Researcher: The target is a bacterial DUF3052 domain-containing protein, with this sequence: MVGYSGTPLPKKLGIKPGHRVLLIDAPGTLAGDGVLGDHADDGAAEPYDVILLFCPDQAALHAGFPPAAARLAGNGGLWVCWPKKSSGVPTDLTENPIRDYGLARKLVDNKVCAVDATWSGLRFVYRLADR

The starting minibinder is: QPPLAEAMVSEFMELIRRNPNLREARRRGPDGNLYLLEYYPKHGVIYFRRVSEDDEDDDDYEYLMFEVPQ

Here is the predicted structure of the unmutated complex.
């Protein structure tokens, strides 16, 4: 990647050597031959250190978040990814409703980042008491 | 939690008790940096982060979360 001021995406997501990474419904531009493809685990074993859950809408968020959280390591990060308003992709998701949903599910958010030109991400972690 | 963050959040909690409609504050810390504190009463949490004083918004940022008692 050529970037004048950007951190490489895997580092922004907190992916470290040896981490188990799960991509759920990831766009083809990020998976496979994309920047995250070499990091992704084949899904054989749990728990995961980093999970990316790509949600085009509220229905995808509600269906995907509980099973993803259940597969997350106690010290791991679950990135909920949704289309940016600037992408032109229709969605009923924005940052605050996603935050409200994750907080209601007893996780907490602690980081925001741009995943690419289309997708934003909000990282959820388990509260210390729940690990 | 960093002691500076704990102190500033404690002060913010006192402000909220006096003004229950308060939801956010931008406060200068003793280190000279500018901080944003945001209160979410629905979930009983306060977010704390350093903010840039430049015009440029950063899409990538981390923050601390504090639980508000009760």
């Amino acid at each position: 990647m050529v970037g004048y001021s950007g951190t490489p995406l895997p580092k922004k997501l907190g992916i470290k050597p040896g981490h188990r990474v799960l991509l759920i419904d990831a766009p083809g531009t990020l998976a496979g031959d994309g920047v995250l493809g070499d990091h992704a685990d084949d899904g054989a074993a749990e728990p995961y250190d980093v999970i990316l859950l790509f949600c085009p809408d509220q229905a995808a968020l509600h269906a995907g978040f509980p099973p993803a959280a259940a597969r997350l390591a106690g010290n791991g990060g679950l990135w909920v990814c949704w289309p940016k308003k600037s992408s032109g992709v229709p969605t009923d998701l924005t940052e605050n409703p996603i935050r409200d949903y994750g907080l209601a599910r007893k996780l907490v958010d602690n980081k925001v980042c741009a995943v690419d030109a289309t997708w934003s991400g909000l990282r959820f972690v388990y509260r210390l008491a729940d690990r | 939690q960093p002691p500076l963050a704990e102190a500033m959040v404690s002060e913010f909690m006192e402000l909220i008790r006096r003004n229950p409609n308060l939801r956010e504050a931008r406060r200068r810390g003793p280190d000279g940096n500018l901080y944003l504190l945001e209160y979410y009463p629905k979930h009983g949490v306060i977010y704390f982060r350093r903010v840039s004083e430049d015009d440029e918004d950063d899409d990538d940022y981390e923050y601390l979360m504090f639980e508000v008692p009760q």

All the structures here are modelled, and every effect on binding is a prediction, not a measurement.

The first candidate changes Y to W at binder position 63. This loop tyrosine hydrogen-bonds to the target's R99 and D109 and lies along D109 to V112. Is predicted binding better or worse than at the start?

Modeller: Better, so this becomes the current lead. W63 keeps a backbone pairing with the target's N110, hydrogen-bonds to the backbone of D109 and now reaches L122. The larger ring probably covers more nonpolar surface, outweighing a lost salt bridge between binder E67 and target R127.

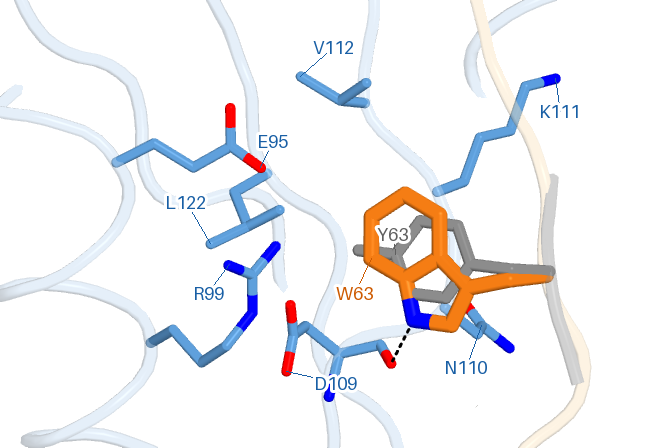
Y to W at position 63 near target D109 to V112 and L122, with the old side chain gray, the new one orange and target residues blue. Dashes in these pictures mark polar contacts in a single prediction; the description keeps to bonds found in a majority of the models.

Researcher: Next is V to Q at position 45, a binder strand residue that only grazes the target's R127. Does it lose predicted affinity?

Modeller: Yes, heavily, and no reliable binding arrangement emerges. So slight a contact doesn't explain that. Valine favors strands, so it may support the binder's own fold.

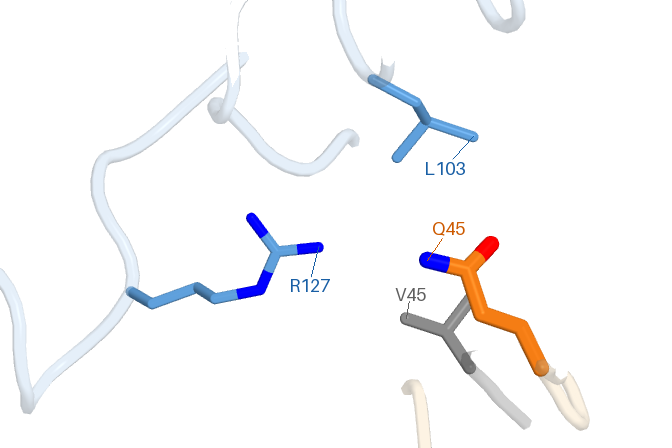
V to Q at position 45, near target L103 and R127.

Researcher: Binder D60 forms a salt bridge with the target's K12, touches C113 and hydrogen-bonds to the backbone of A114. Is D to M at position 60 a predicted gain, a loss or neutral?

Modeller: Neutral, so the lead stays. M60 rests against K12, K111 and C113, while neighboring binder D59 picks up the K12 salt bridge and a backbone bond to A114. That handover probably makes up for the missing charge.

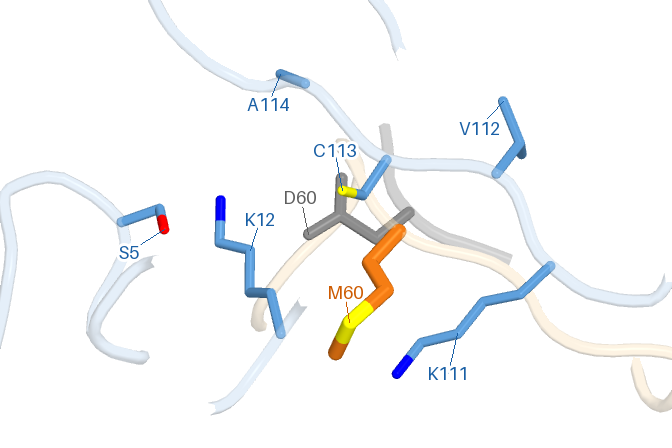
D to M at position 60, with target K12, K111, C113 and A114.

Researcher: Does D to S at position 60, replacing that same K12 partner, enhance modelled binding?

Modeller: No, it is about unaltered. Serine touches only C113, and binder D59 again takes over at K12 and A114. The aspartate at 60 seems dispensable with another beside it.

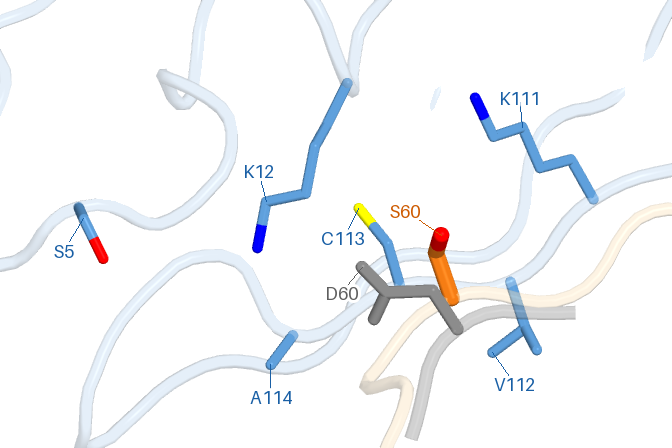
D to S at position 60, with target K12, C113 and A114.

Researcher: The binder's loop residue H43 sits against L103 and A104 on a target helix. Is H to Q at position 43 expected to raise affinity?

Modeller: No, it reduces it sharply. Q43 keeps L103 and makes a backbone hydrogen bond to R127, but loses A104, and binder Y47 loses contact with target R99. A flat ring may cover this helix better than a flexible amide.

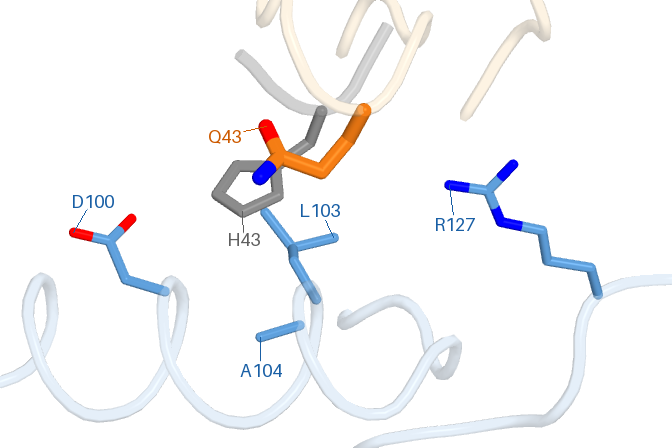
H to Q at position 43, with target D100, L103, A104 and R127.

Researcher: Take W to R at position 63, where the tryptophan spans target D109 to V112 and L122. Is predicted binding better or worse than the current lead's?

Modeller: Far worse, with no trustworthy model of the complex. Arginine probably cannot replace the ring's broad nonpolar face, and it would bring positive charge near the target's R99 and K111.

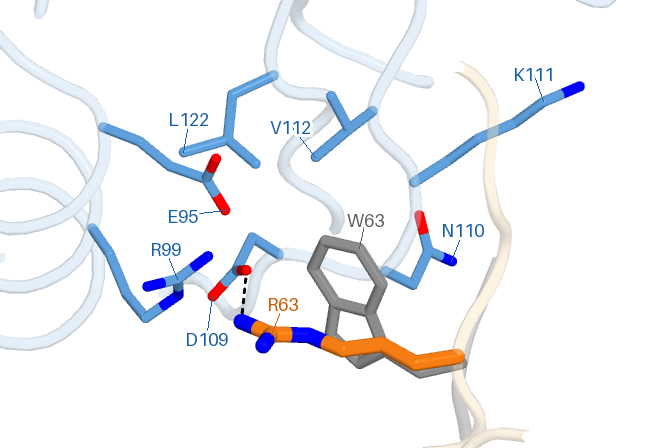
W to R at position 63, with target R99, D109, K111 and L122.

Researcher: And W to F at position 63, in the same spot over D109 and L122? Does that lose predicted affinity?

Modeller: Yes, it does. F63 still lies along D109 to V112 and pairs with the N110 backbone, but misses L122 and the hydrogen bond to D109. Binder E62 also loses its salt bridge to target R123. Tryptophan's reach and ring NH both seem useful.

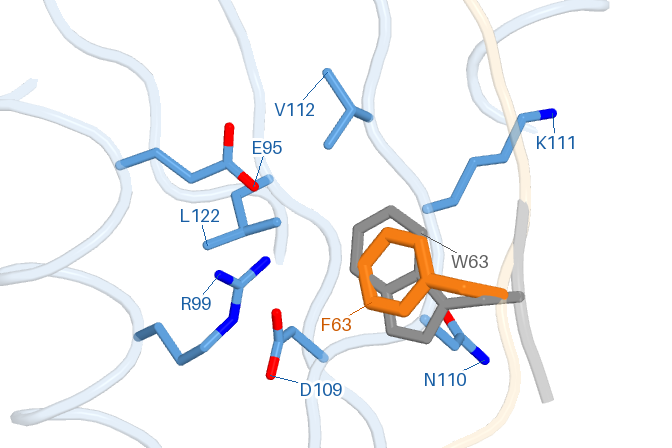
W to F at position 63, with target D109 to V112 and L122.

Researcher: This candidate combines D to Y at position 58 with E to W at position 67. Binder D58 only brushes target S5, as E67 does R127. What is the prediction: gain, loss or neutral?

Modeller: A large loss. Y58 finds no lasting partner, and W67 leans on R127. Binder Y40 loses contact with target R99, though new links appear, including a salt bridge from binder K42 to target D100. Trading acids for bulky rings may suit this basic surface poorly, but neither change can be blamed alone.

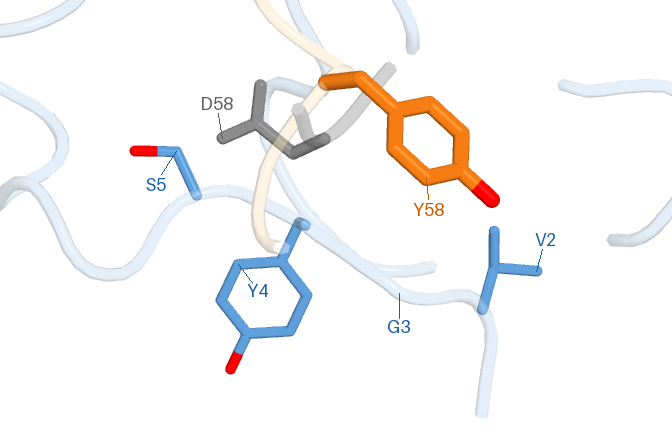
D to Y at position 58, with target V2, G3, Y4 and S5.

Researcher: Does D to Y at position 60, where the aspartate meets target K12, C113 and A114, enhance predicted binding?

Modeller: No, it reduces it. Y60 touches K12, K111 and C113, and binder D59 steps in as before, but the binder shifts on the target and its E62 loses the R123 salt bridge. Since methionine and serine are tolerated, the rigid ring's bulk is the likelier problem than the lost charge.

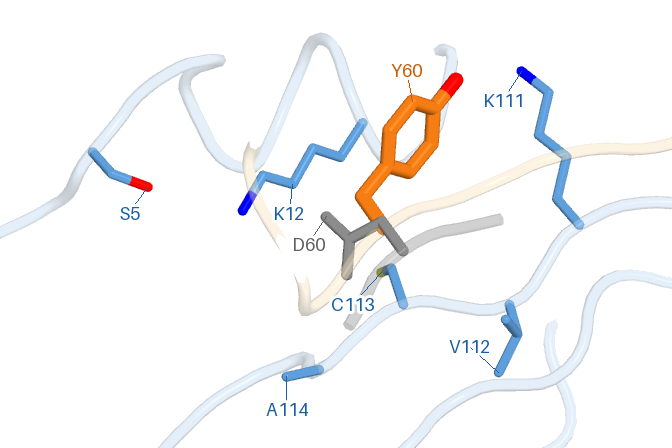
D to Y at position 60, with target K12, K111, C113 and A114.

Researcher: Now Y to D at position 40 comes with W to N at position 63. Binder Y40 rests on target R99, and W63 covers D109 to V112 and L122. Should the pair improve predicted affinity?

Modeller: No, it falls steeply, and the binder has no dependable placement. Replacing aromatic rings with short polar groups probably strips away too much contact surface, though each change's share is unknown.

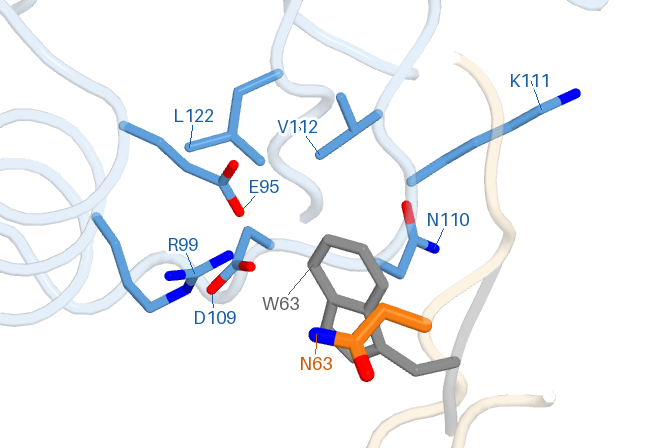
W to N at position 63, with target D109 to V112 and L122.

Researcher: With V to R at position 45, replacing the valine that skims target R127, is modelled binding better or worse?

Modeller: Far worse, again without a credible complex. Repulsion from R127 could contribute, but uncharged glutamine does as badly, so a need for valine's compact, nonpolar shape fits both results better.

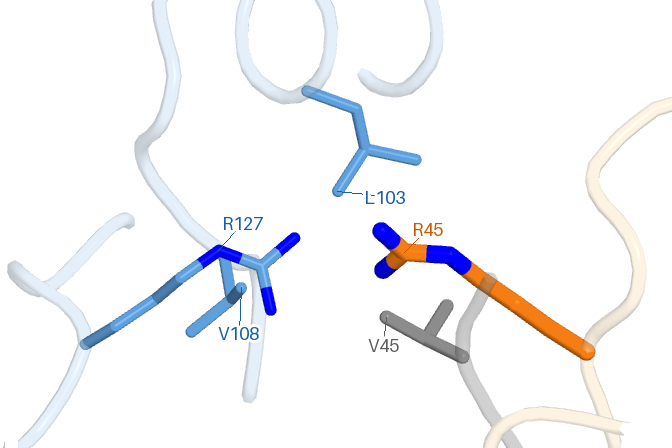
V to R at position 45, with target L103, V108 and R127.

Researcher: Y47, on a binder strand, lies against the target's R99 and D109 and hydrogen-bonds to D109. Does Y to H at position 47 lose predicted affinity?

Modeller: Yes, a great deal, and how it would bind is left uncertain. Histidine is shorter and probably cannot reach D109 as the tyrosine hydroxyl does while also covering R99.

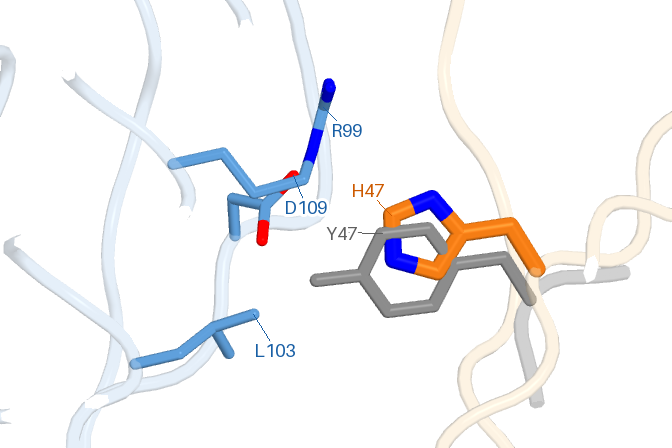
Y to H at position 47, with target R99, L103 and D109.

Researcher: How would you label the predicted effect of E to D at position 67, where the binder's glutamate is only just in contact with target R127?

Modeller: A gain, and it joins W63 in the current lead. D67 forms a salt bridge with R127, and binder H43 adds contact with target D100. The charge is the same, so the shorter side chain presumably holds it in a better place.

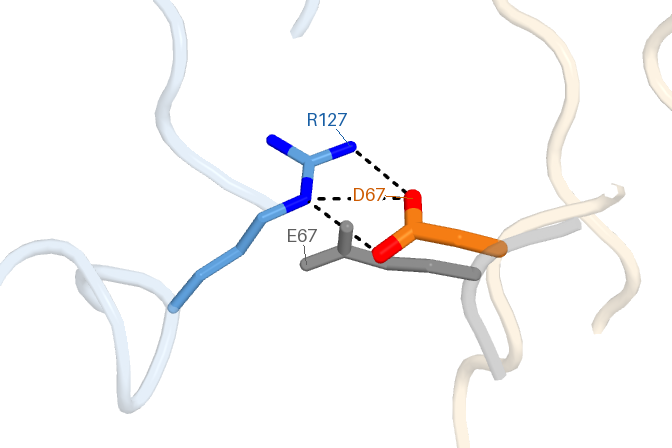
E to D at position 67, with target R127.

Researcher: The next candidate pairs H to Y at position 43 with M to V at position 65. H43 touches target D100, L103 and A104, and M65 touches V108 and R127. Do they enhance predicted binding?

Modeller: Yes, and both are carried forward. Y43 keeps the helix contacts and adds a hydrogen bond to D100, while V65 touches only V108. The backbones of binder Y43 and G44 bond to R127, and Y47 gains a bond to the D109 backbone. Meanwhile binder D60 gives up its bonds to K12 and A114, and binder R49 comes close to the like-charged R99. A polar-tipped ring plausibly suits the helix, and valine the binder's strand, but the credit cannot be divided.

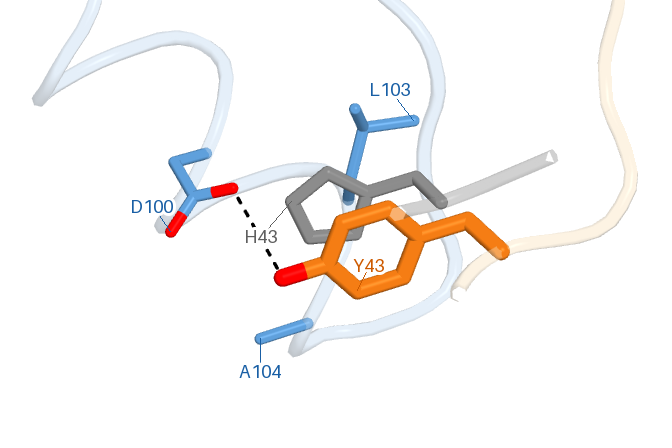
H to Y at position 43, with target D100, L103 and A104.

Researcher: Is Q in place of W at position 63, the ring that reaches from target D109 to L122, expected to raise affinity?

Modeller: No, it lowers it. Q63 hydrogen-bonds to D109 and keeps the N110 pairing, but loses K111, V112 and L122. Binder D60 reclaims K12 and A114 from D59, and binder Y61 bonds to target E95. Hydrogen bonds apparently cannot replace the ring's coverage.

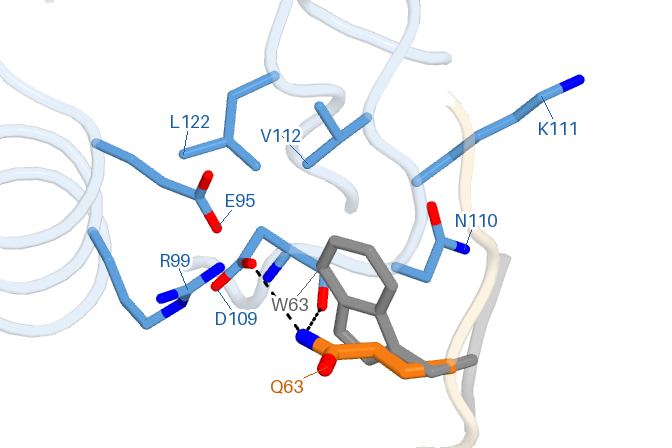
W to Q at position 63, with target E95, D109 to V112 and L122.

Researcher: In the current lead, D60 touches target K12, K111 and C113, with a salt bridge to K111. Is D to E at position 60 predicted to bind better or worse?

Modeller: Neither; it looks about equal, and the aspartate stays. E60 makes the same contacts, suggesting room for a longer side chain if it is flexible.

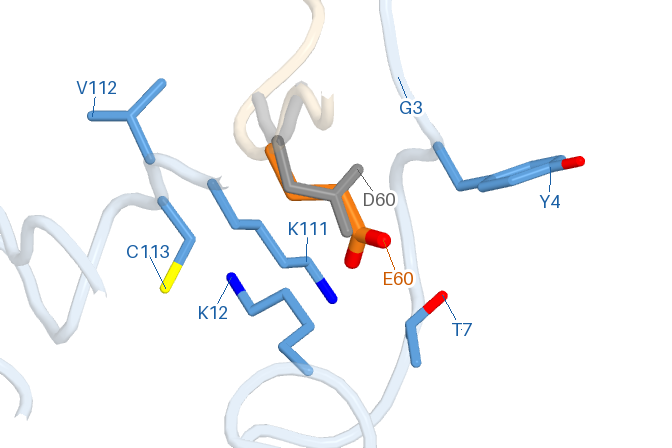
D to E at position 60, with target K12, K111 and C113.

Researcher: Binder R49 sits on a strand near the target's R99, positive beside positive. Does R to Y at position 49 lose predicted affinity?

Modeller: No, it is roughly preserved, and the lead is unchanged. Y49 hardly meets R99, and binder D60 loses some contact with K111 and C113. The repulsion may be mild, or its relief offset by those losses.

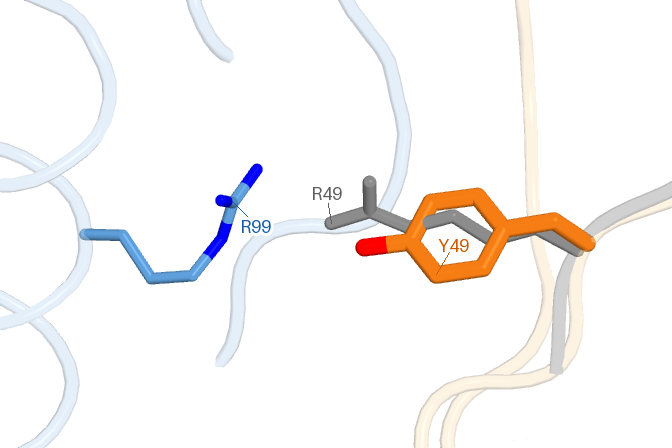
R to Y at position 49, with target R99.

Researcher: Binder Y47 now lies on target R99 and D109, bonding to D109's side chain and backbone. Is Y to L at position 47 a predicted gain, a loss or neutral?

Modeller: A large loss. L47 keeps R99 but loses D109 entirely, and binder D59 trades its K12 salt bridge for contact with C113. Together with the histidine result, this suggests the site needs tyrosine's length and hydroxyl.

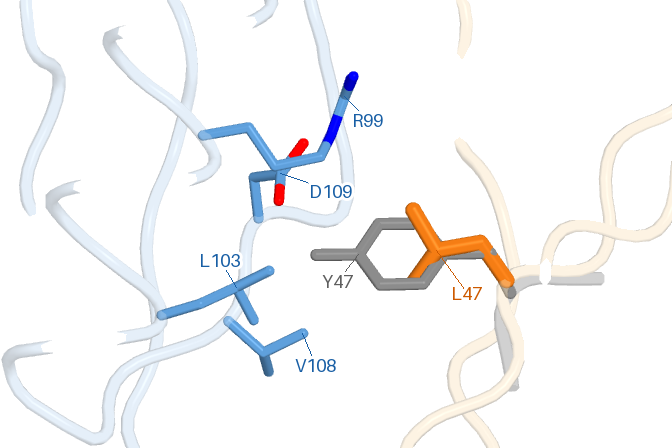
Y to L at position 47, with target R99, L103, V108 and D109.

Researcher: Which design comes out best overall?

Modeller: The one carrying Y43, W63, V65 and D67, predicted to bind far better than the start: QPPLAEAMVSEFMELIRRNPNLREARRRGPDGNLYLLEYYPKYGVIYFRRVSEDDEDDDDYEWLVFDVPQ

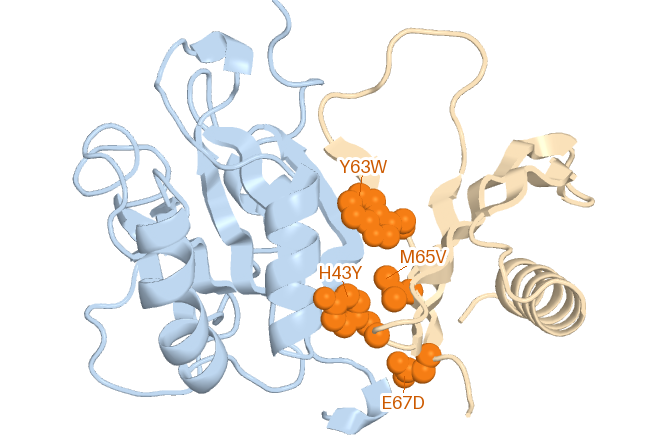
The final complex, with the target pale blue, the binder pale orange and side chains that differ from the start as orange spheres.

Researcher: What does this target want from a binder?

Modeller: The predictions favor backbone pairing along the target's strand, with binder residues 63, 61 and 59 meeting N110, V112 and A114, and aromatic side chains as anchors. Tryptophan at 63 reaches L122, and tyrosine at 47 bonds to D109. Tyrosines at 40 and 43 cover the helix from R99 to A104, and valine at 65 meets V108, though none of these is tested alone.

Around those, the models favor acids facing the target's basic residues: binder D59 at K12, E62 at R123 and a short aspartate at 67 for R127. Position 60 accepts small or flexible side chains, and 49 takes arginine or tyrosine. They disfavor a bulky ring at 60, glutamine at 43, smaller or non-aromatic replacements at 47 and 63, and long polar residues in place of V45, which appears to matter despite making so little contact with the target.